Recognition of a COG4315 family lipoprotein by a nanobody

The target was a predicted lipoprotein of the COG4315 family from Cytophagales, possibly one domain of a longer protein. Its binding site consisted mostly of loops, with a few helical residues, and combined aromatic and aliphatic surface with asparagines and basic side chains.

Target sequence: MGKTLYGFKNDKFNKNNYTNQNAAHDAVWPIYETDQIVVPSTLDKNNFGSITLFGKKQLTYKGWPLYYFDQDGNTRGANKGISFPRAGVWPVVNKDIAAAPQ

Starting nanobody sequence: EVKLVESGGGLVQPGGSLRLSCAASGSSFILIYMGWYRQTPGKQRDLVADIINRRVPDYGDSVKGRFTISRDNTKNTVYLQMNSLKPEDTAVYYCYGIDSKVRRYWGQGTQVTVSS

Computed backbone of the complex, before any changes:
Amino acid sequence: MGKTLYGFKNDKFNKNNYTNQNAAHDAVWPIYETDQIVVPSTLDKNNFGSITLFGKKQLTYKGWPLYYFDQDGNTRGANKGISFPRAGVWPVVNKDIAAAPQ
Amino acid sequence: EVKLVESGGGLVQPGGSLRLSCAASGSSFILIYMGWYRQTPGKQRDLVADIINRRVPDYGDSVKGRFTISRDNTKNTVYLQMNSLKPEDTAVYYCYGIDSKVRRYWGQGTQVTVSS
């Protein structure tokens, strides 16, 4: 199991509403990029997709664009993003997450 | 260091409107969130509204449809337009911000009183 993956509550199905091409802003919640589809083993591989964002490919799960949280660092299992800025804004993506809203 | 300065609070009749402003100043910074919390005596601060960049506002349930948050990134200023004010909106309103290093900043607070 690698680093914790998050969704953003204000994203929509296959729509990233966070990333805006400001380097300092985007670095707080970096997108999960893939050159090839390499999927987390704890998630259902039938539910992955991808979106193109500013020339990069971002992995999605059940329509949720996927992010890391910078403050978790490289620490396995760190999930500091669940409370920041407050609970519910950046949910952890798990296998049974409800699909992102249309 | 970042400094947040609120303005626009005061006394208003029920059904009235107020506009709060919060200006951010200081050394180099990027604020990823700006917004407002409010607090009545003896209670926790409750979310009123916040906004990430100028794209994604979020509101507390009790203010949806009545309050509108907006942000001017060129002035590093966030605004809260409060319409259809009720006595239960009486509180100290605190501006807050969060920078790209995930540091939190609070203003001094501004009193809003809704009373006949």
């Amino acid at each position: 199991m690698g680093k914790t993956l998050y969704g953003f509550k204000n994203d929509k199905f296959n729509k990233n509403n966070y990333t805006n091409q400001n380097a300092a802003h985007d670095a707080v919640w970096p997108i999960y990029e893939t050159d090839q589809i390499v999927v987390p083993s704890t998630l259902d591989k039938n539910n992955f997709g991808s979106i193109t964002l500013f020339g990069k490919k971002q992995l999605t799960y059940k329509g949720w664009p996927l992010y890391y949280f910078d403050q978790d660092g490289n620490t396995r299992g760190a999930n500091k993003g669940i409370s920041f800025p407050r609970a519910g804004v950046w949910p952890v993506v798990n296998k049974d997450i409800a699909a992102a809203p249309q | 260091e970042v400094k947040l300065v609120e303005s626009g609070g005061g006394l208003v009749q029920p059904g009235g409107s107020l506009r709060l402003s919060c200006a951010a100043s200081g050394s180099s910074f990027i604020l990823i969130y700006m917004g407002w919390y409010r607090q009545t005596p003896g209670k926790q601060r409750d979310l009123v509204a916040d906004i990430i960049n100028r794209r994604v506002p979020d509101y507390g349930d009790s203010v949806k449809g009545r309050f509108t948050i907006s942000r001017d990134n060129t002035k590093n200023t966030v605004y809260l337009q409060m319409n259809s004010l009720k006595p239960e909106d009486t509180a100290v309103y605190y501006c807050y911000g969060i920078d790209s290093k995930v540091r939190r900043y609070w203003g001094q607070g501004t009193q809003v009183t809704v009373s006949s």

Residues were numbered sequentially along each chain, without an antibody numbering scheme. All structures and outcomes came from computational prediction and may differ from real binding. Each mutant was built on, and compared with, the best design so far, called the baseline. Every edit was in the nanobody.

The first mutant was I52G+R55T, in CDR2. Ile52 had packed against the target's Phe8 and Tyr18, while Arg55 had no steady partner. The pair was expected to reduce affinity sharply, and no reliable complex emerged. Glycine probably left the aromatic rings uncovered, although the edits were not separated.

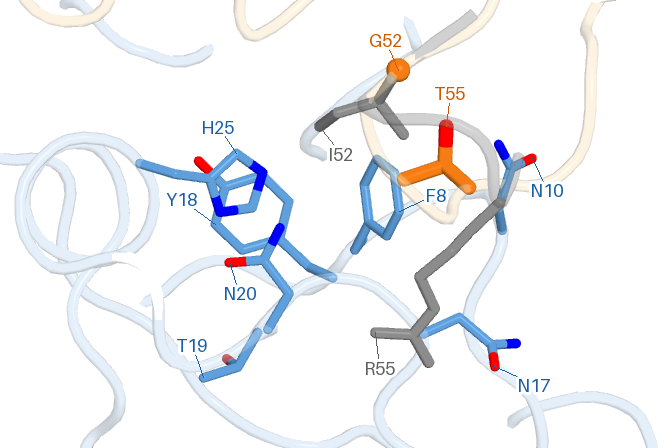
I52G and R55T near target Phe8, Asn17 and Tyr18, with old side chains in gray, new ones in orange and target residues in blue. These views use one predicted model apiece and draw its polar contacts as dashes; the discussion ignores those that don't recur across predictions.

I30M+I32Q altered CDR1, where Ile30 had rested on the target's Ala24 and Ile32 on its His25 and Val28. A large drop in affinity was expected, and the nanobody could not be placed with confidence. A polar amide may have suited Val28 poorly, but the methionine could also have contributed.

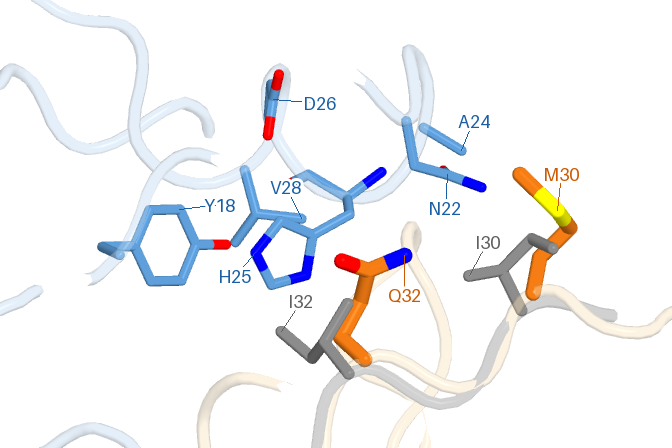
I30M and I32Q near target Ala24, His25 and Val28.

Y33W+S100A+K101I spanned CDR1 and CDR3. Tyr33 had packed on the target's Pro85 and hydrogen-bonded to its Trp90, Ser100 had lain against Ala24, and Lys101 had grazed Gln71. Together the edits were expected to reduce affinity greatly. Without a dependable structure, crowding by the larger tryptophan was only one possible cause.

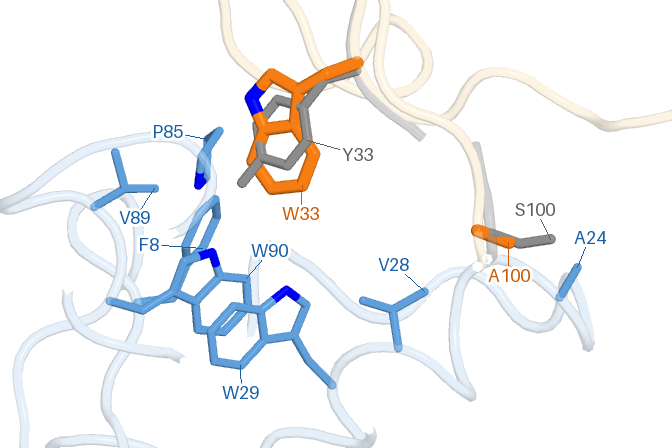
Y33W and S100A near target Ala24, Pro85 and Trp90.

V102N replaced a CDR3 valine that had packed against the target's Phe69, Gln71 and Phe84. Expected affinity fell steeply, and the binding arrangement became uncertain. Asparagine probably offered too little nonpolar surface to this largely aromatic patch.

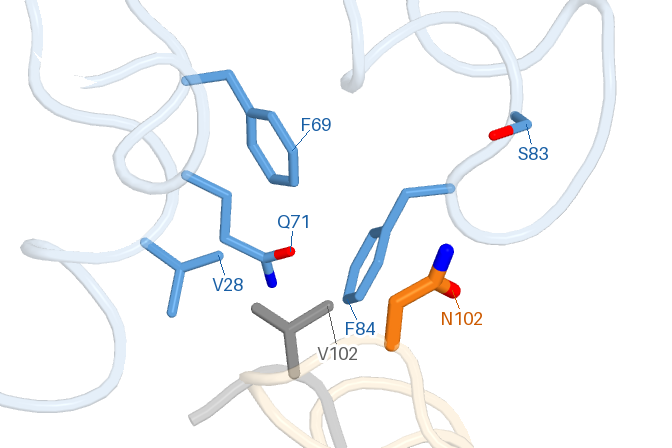
V102N near target Phe69, Gln71 and Phe84.

S28I+R54P+V102T combined another substitution of that valine with edits at Ser28 in CDR1 and Arg54 in CDR2, neither of which had a steady target contact. The combination was expected to enhance affinity and became the baseline. Thr102 kept the valine's partners, Pro54 brushed the target's Asn20, and Ile28 found no lasting contact. Elsewhere, the nanobody's Ile32 gained packing on Ala24, and its Tyr33 gave up Trp90 to pack against and hydrogen-bond with Tyr18. Threonine preserved valine's branched shape and proline may have stiffened CDR2, but no single edit could be credited.

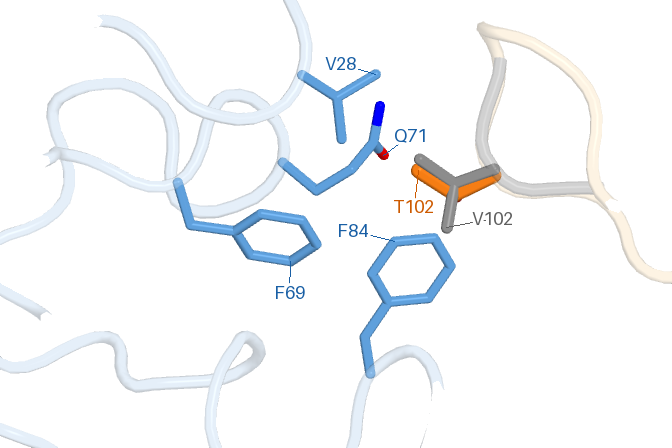
V102T near target Phe69, Gln71 and Phe84.

I52K changed a CDR2 residue that by then packed against the target's Phe8, Tyr18, Pro85 and Val89, with a backbone hydrogen bond to His25. This edit was expected to reduce affinity severely and yielded no trustworthy complex. Burying a charge in a hydrophobic cluster is costly, and the target's nearby Arg86 may have added repulsion.

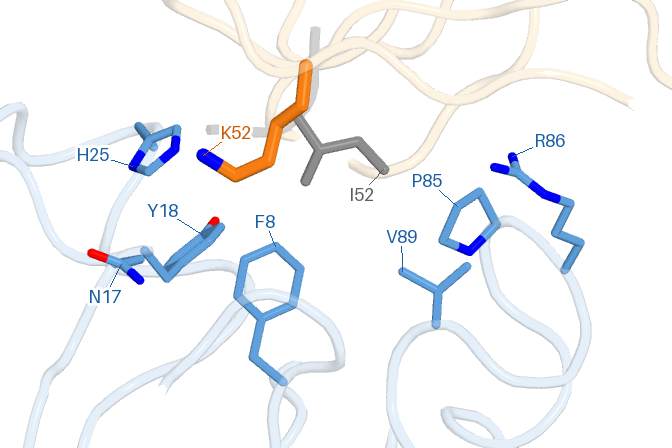
I52K near target Phe8, Tyr18, Pro85, Arg86 and Val89.

N53S shortened the next CDR2 residue, which had packed on the target's Phe8 and hydrogen-bonded to the backbone of its Asn17. Affinity was expected to rise, and the edit was carried forward. Serine kept both interactions, while the nanobody's Pro54 settled against Asn20 and its Arg55 gained hydrogen bonds to Asn20 and the Thr19 backbone. The smaller side chain apparently let the two loops fit more closely.

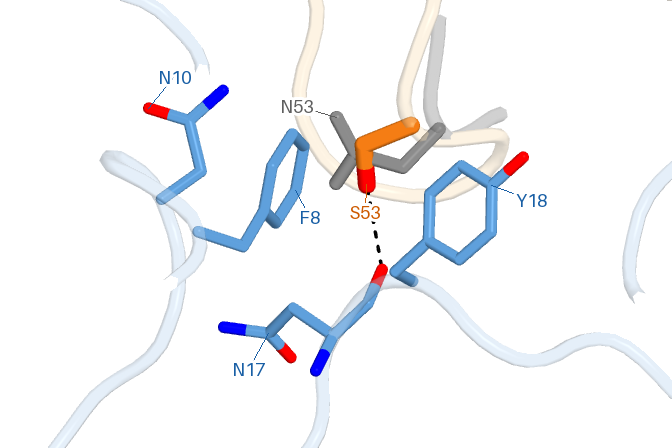
N53S near target Phe8, Asn17 and Tyr18.

I30Q+L31I changed neighboring CDR1 residues, neither in steady contact with the target at this stage. The pair was expected to enhance affinity and joined the baseline. Gln30 hydrogen-bonded to the target's Asn22 and packed on its Ala24, whereas Ile31 had no steady partner. The new contacts offered one explanation, and a change in loop shape another.

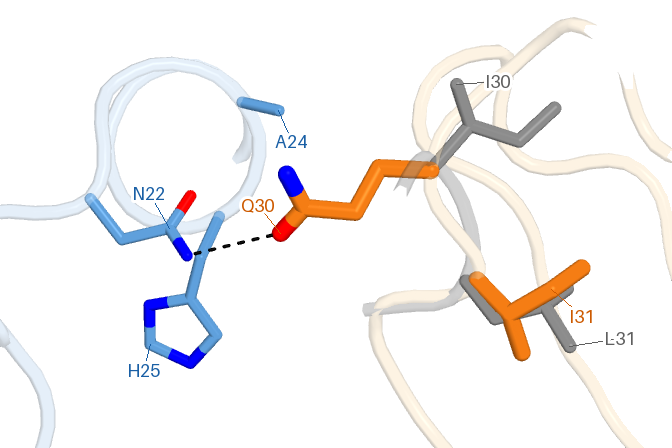
I30Q and L31I near target Asn22, Ala24 and His25.

Q30S then replaced the glutamine that reached the target's Asn22 and Ala24. Expected affinity was essentially unchanged, and the baseline stood. Serine lost the hydrogen bond and only skimmed Ala24, suggesting that the glutamine's contacts did not by themselves explain the preceding gain.

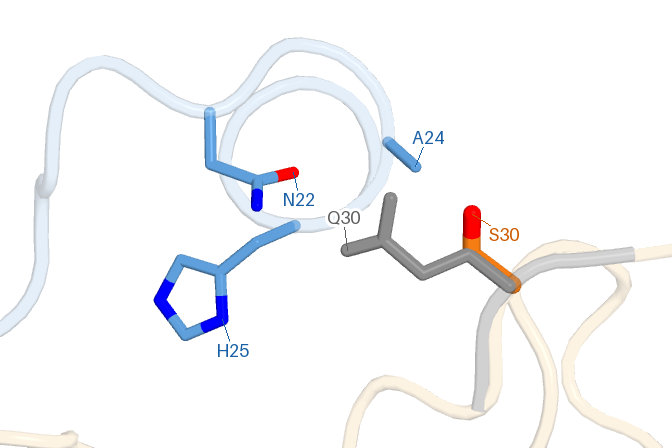
Q30S near target Asn22, Ala24 and His25.

T102Y introduced an aromatic ring in CDR3, where threonine had packed on the target's Gln71 and Phe84. Little difference in affinity was expected, so threonine stayed. Tyrosine kept those partners, reached Val28 and Asp70, and hydrogen-bonded to Asp70. However, the nanobody's Ile32 and Ile52 lost contacts with His25, and its Ser100 left Ala24. Gains and losses may have canceled.

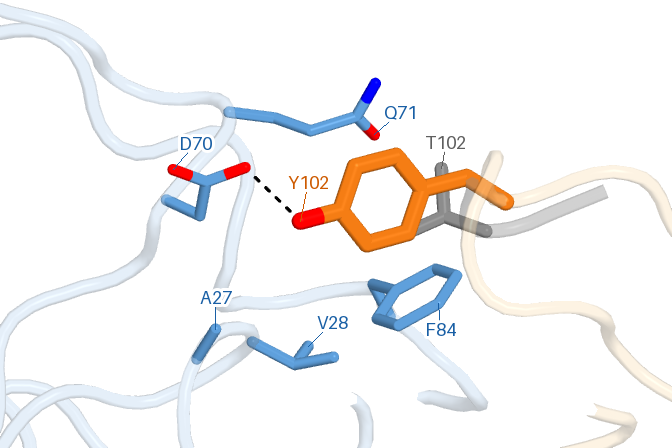
T102Y near target Val28, Asp70, Gln71 and Phe84.

Y33R replaced the CDR1 tyrosine, which now hydrogen-bonded to the target's Tyr18 and Trp29 and packed against Tyr18, His25, Phe84 and Pro85. The edit was expected to reduce affinity greatly, and no credible complex formed. A flexible, charged side chain probably could not replace a flat ring with a precisely placed hydroxyl.

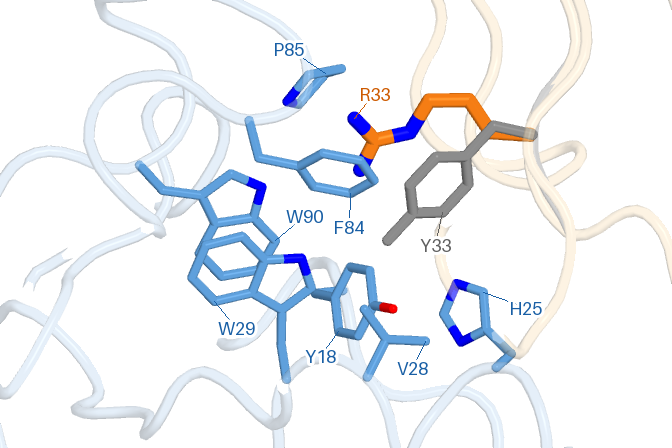
Y33R near target Tyr18, Trp29, Phe84 and Pro85.

Y33F+P54I+R55G removed that hydroxyl and changed CDR2 as well. Pro54 had packed on the target's Asn20. Arg55 had packed on Asn17 and hydrogen-bonded to Asn20 and the backbone of Asn16, Asn17 and Thr19. A major loss of affinity was expected. Phe33 touched only Pro85 and Val89, and Gly55 had no steady contact, although Ile54 spread across Asn17, Tyr18 and Asn20. The nanobody's Tyr96 gained a hydrogen bond to Arg86, but its Ile52 lost His25 and Pro85, and its Gln30 slipped off Ala24. The added contacts seemingly could not offset the lost hydrogen bonds.

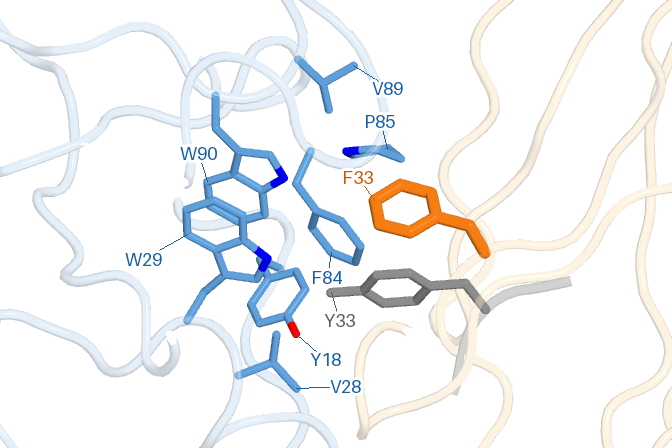
Y33F near target Tyr18, Trp29, Pro85 and Val89.

D58T removed a CDR2 carboxylate that had formed salt bridges with the target's Lys9 and Arg86 and a hydrogen bond with its Asn10. Affinity was expected to remain about level, and the edit was not adopted. Threonine kept only the bond to Asn10. The salt bridges may have been worth little because water competes for charged groups, or because the nanobody's Asp50 also paired with Arg86.

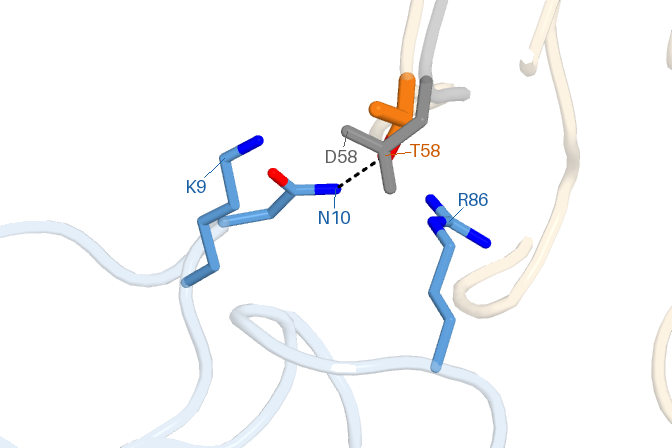
D58T near target Lys9, Asn10 and Arg86.

R104W changed a CDR3 arginine that had hydrogen-bonded to the backbone of the target's Pro85. No appreciable shift in affinity was expected, and arginine remained. Tryptophan packed on Pro85 while the nanobody's Ile98 lost its own packing there, apparently an even exchange.

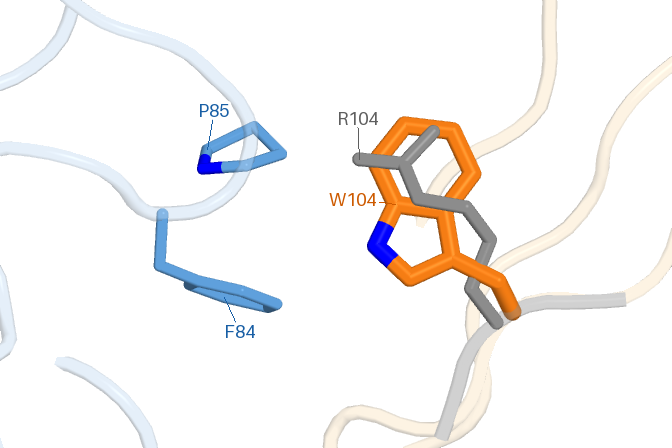
R104W near target Phe84 and Pro85.

Q30I+P54R+T102V restored the starting residue at a position in each CDR. Gln30 had contacted the target's Asn22 and Ala24, Pro54 its Asn20, and Thr102 its Gln71 and Phe84. The reversion was expected to reduce affinity substantially. Ile30 made only glancing contacts and Arg54 no steady ones, while Val102 added Phe69. The nanobody's Tyr33 abandoned Tyr18 and Trp29 and bonded to Trp90 again. This suggested that Pro54, Thr102 or both had helped seat the tyrosine against Tyr18, since it first moved there when they were introduced.

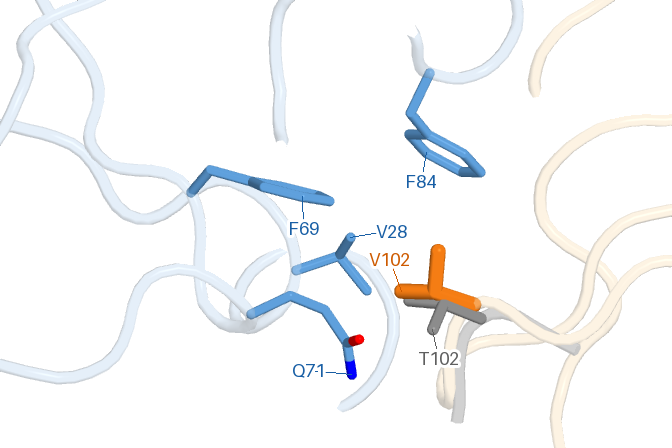
T102V near target Phe69, Gln71 and Phe84.

Y33H+P54I+R55D again altered the tyrosine bonded to the target's Tyr18 and Trp29, the proline on Asn20, and the arginine gripping the loop from Asn16 to Asn20. Expected affinity was far lower. His33 retained only packing on Tyr18, and Asp55 had no steady partner. Ile54 packed along the target loop and made a backbone hydrogen bond with Asn17, and Thr102 gained Phe69, but Ser53 lost its bond to Asn17 and Ile52 lost His25 and Pro85. Histidine was probably too short to replace tyrosine, and aspartate cannot donate arginine's hydrogen bonds, though neither effect was isolated.

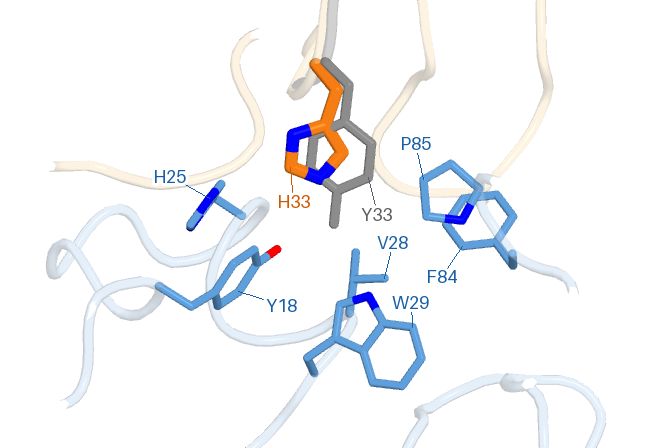
Y33H near target Tyr18, His25, Trp29 and Phe84.

I32L exchanged isomers in CDR1, where isoleucine had packed against the target's Ala24, His25 and Val28. The edit was expected to leave affinity much the same and was not kept. Leucine held Ala24 and His25 but missed Val28. The nanobody's Gln30 and Ser100 also left Ala24, and its Ile52 lost the backbone bond to His25, so these contacts appeared to allow some latitude.

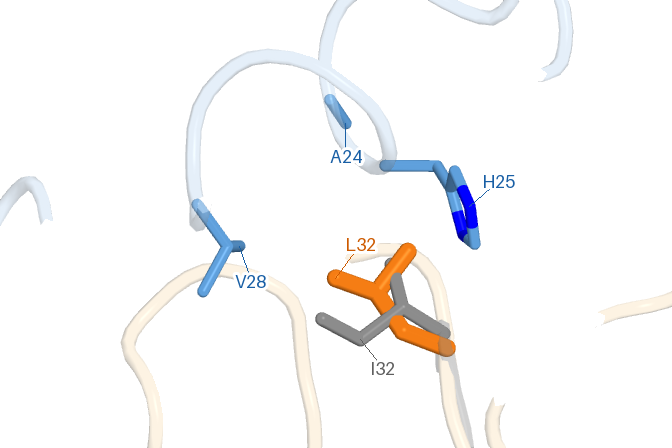
I32L near target Ala24, His25 and Val28.

The best design overall carried S28I+I30Q+L31I+N53S+R54P+V102T. Its interface was predicted with confidence, and its expected affinity was far above that of the starting nanobody.

Final nanobody sequence: EVKLVESGGGLVQPGGSLRLSCAASGSIFQIIYMGWYRQTPGKQRDLVADIISPRVPDYGDSVKGRFTISRDNTKNTVYLQMNSLKPEDTAVYYCYGIDSKTRRYWGQGTQVTVSS

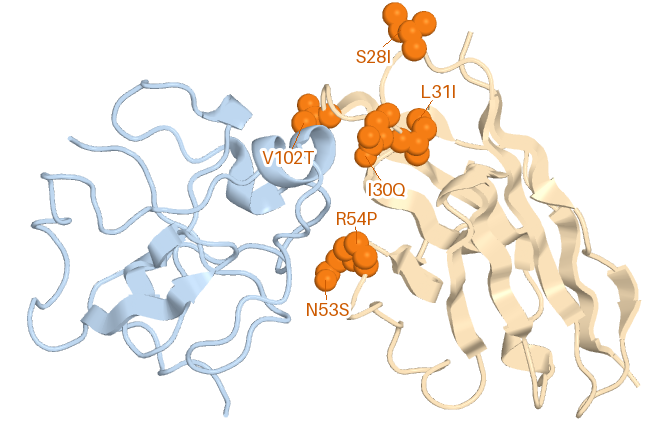
The whole final complex, with the target in pale blue, the nanobody in pale orange and side chains that differ from the start as orange spheres.

The predictions favored an interface built around the nanobody's Tyr33 and Ile52. Position 33 was best served by a tyrosine that packed among the target's rings and hydrogen-bonded to Tyr18 and Trp29, and position 52 by a hydrophobic side chain covering Phe8, Tyr18, Pro85 and Val89. A small serine at 53 suited the target's asparagine-rich loop. Pro54 and the hydrogen bond donor Arg55 also appeared useful there, though they were only changed alongside other residues. Position 102 needed some nonpolar surface against Phe84, with threonine or tyrosine serving about equally, and position 32 accepted isoleucine or leucine.

The predictions argued against a positive charge at nanobody position 33 or 52 and against asparagine at 102. Less conclusively, they disfavored other aromatic residues at 33, glycine at 52, glutamine at 32 and loss of Arg55. Positions 30, 58 and 104 were more forgiving, each giving up a hydrogen bond or salt bridge with little change in expected affinity.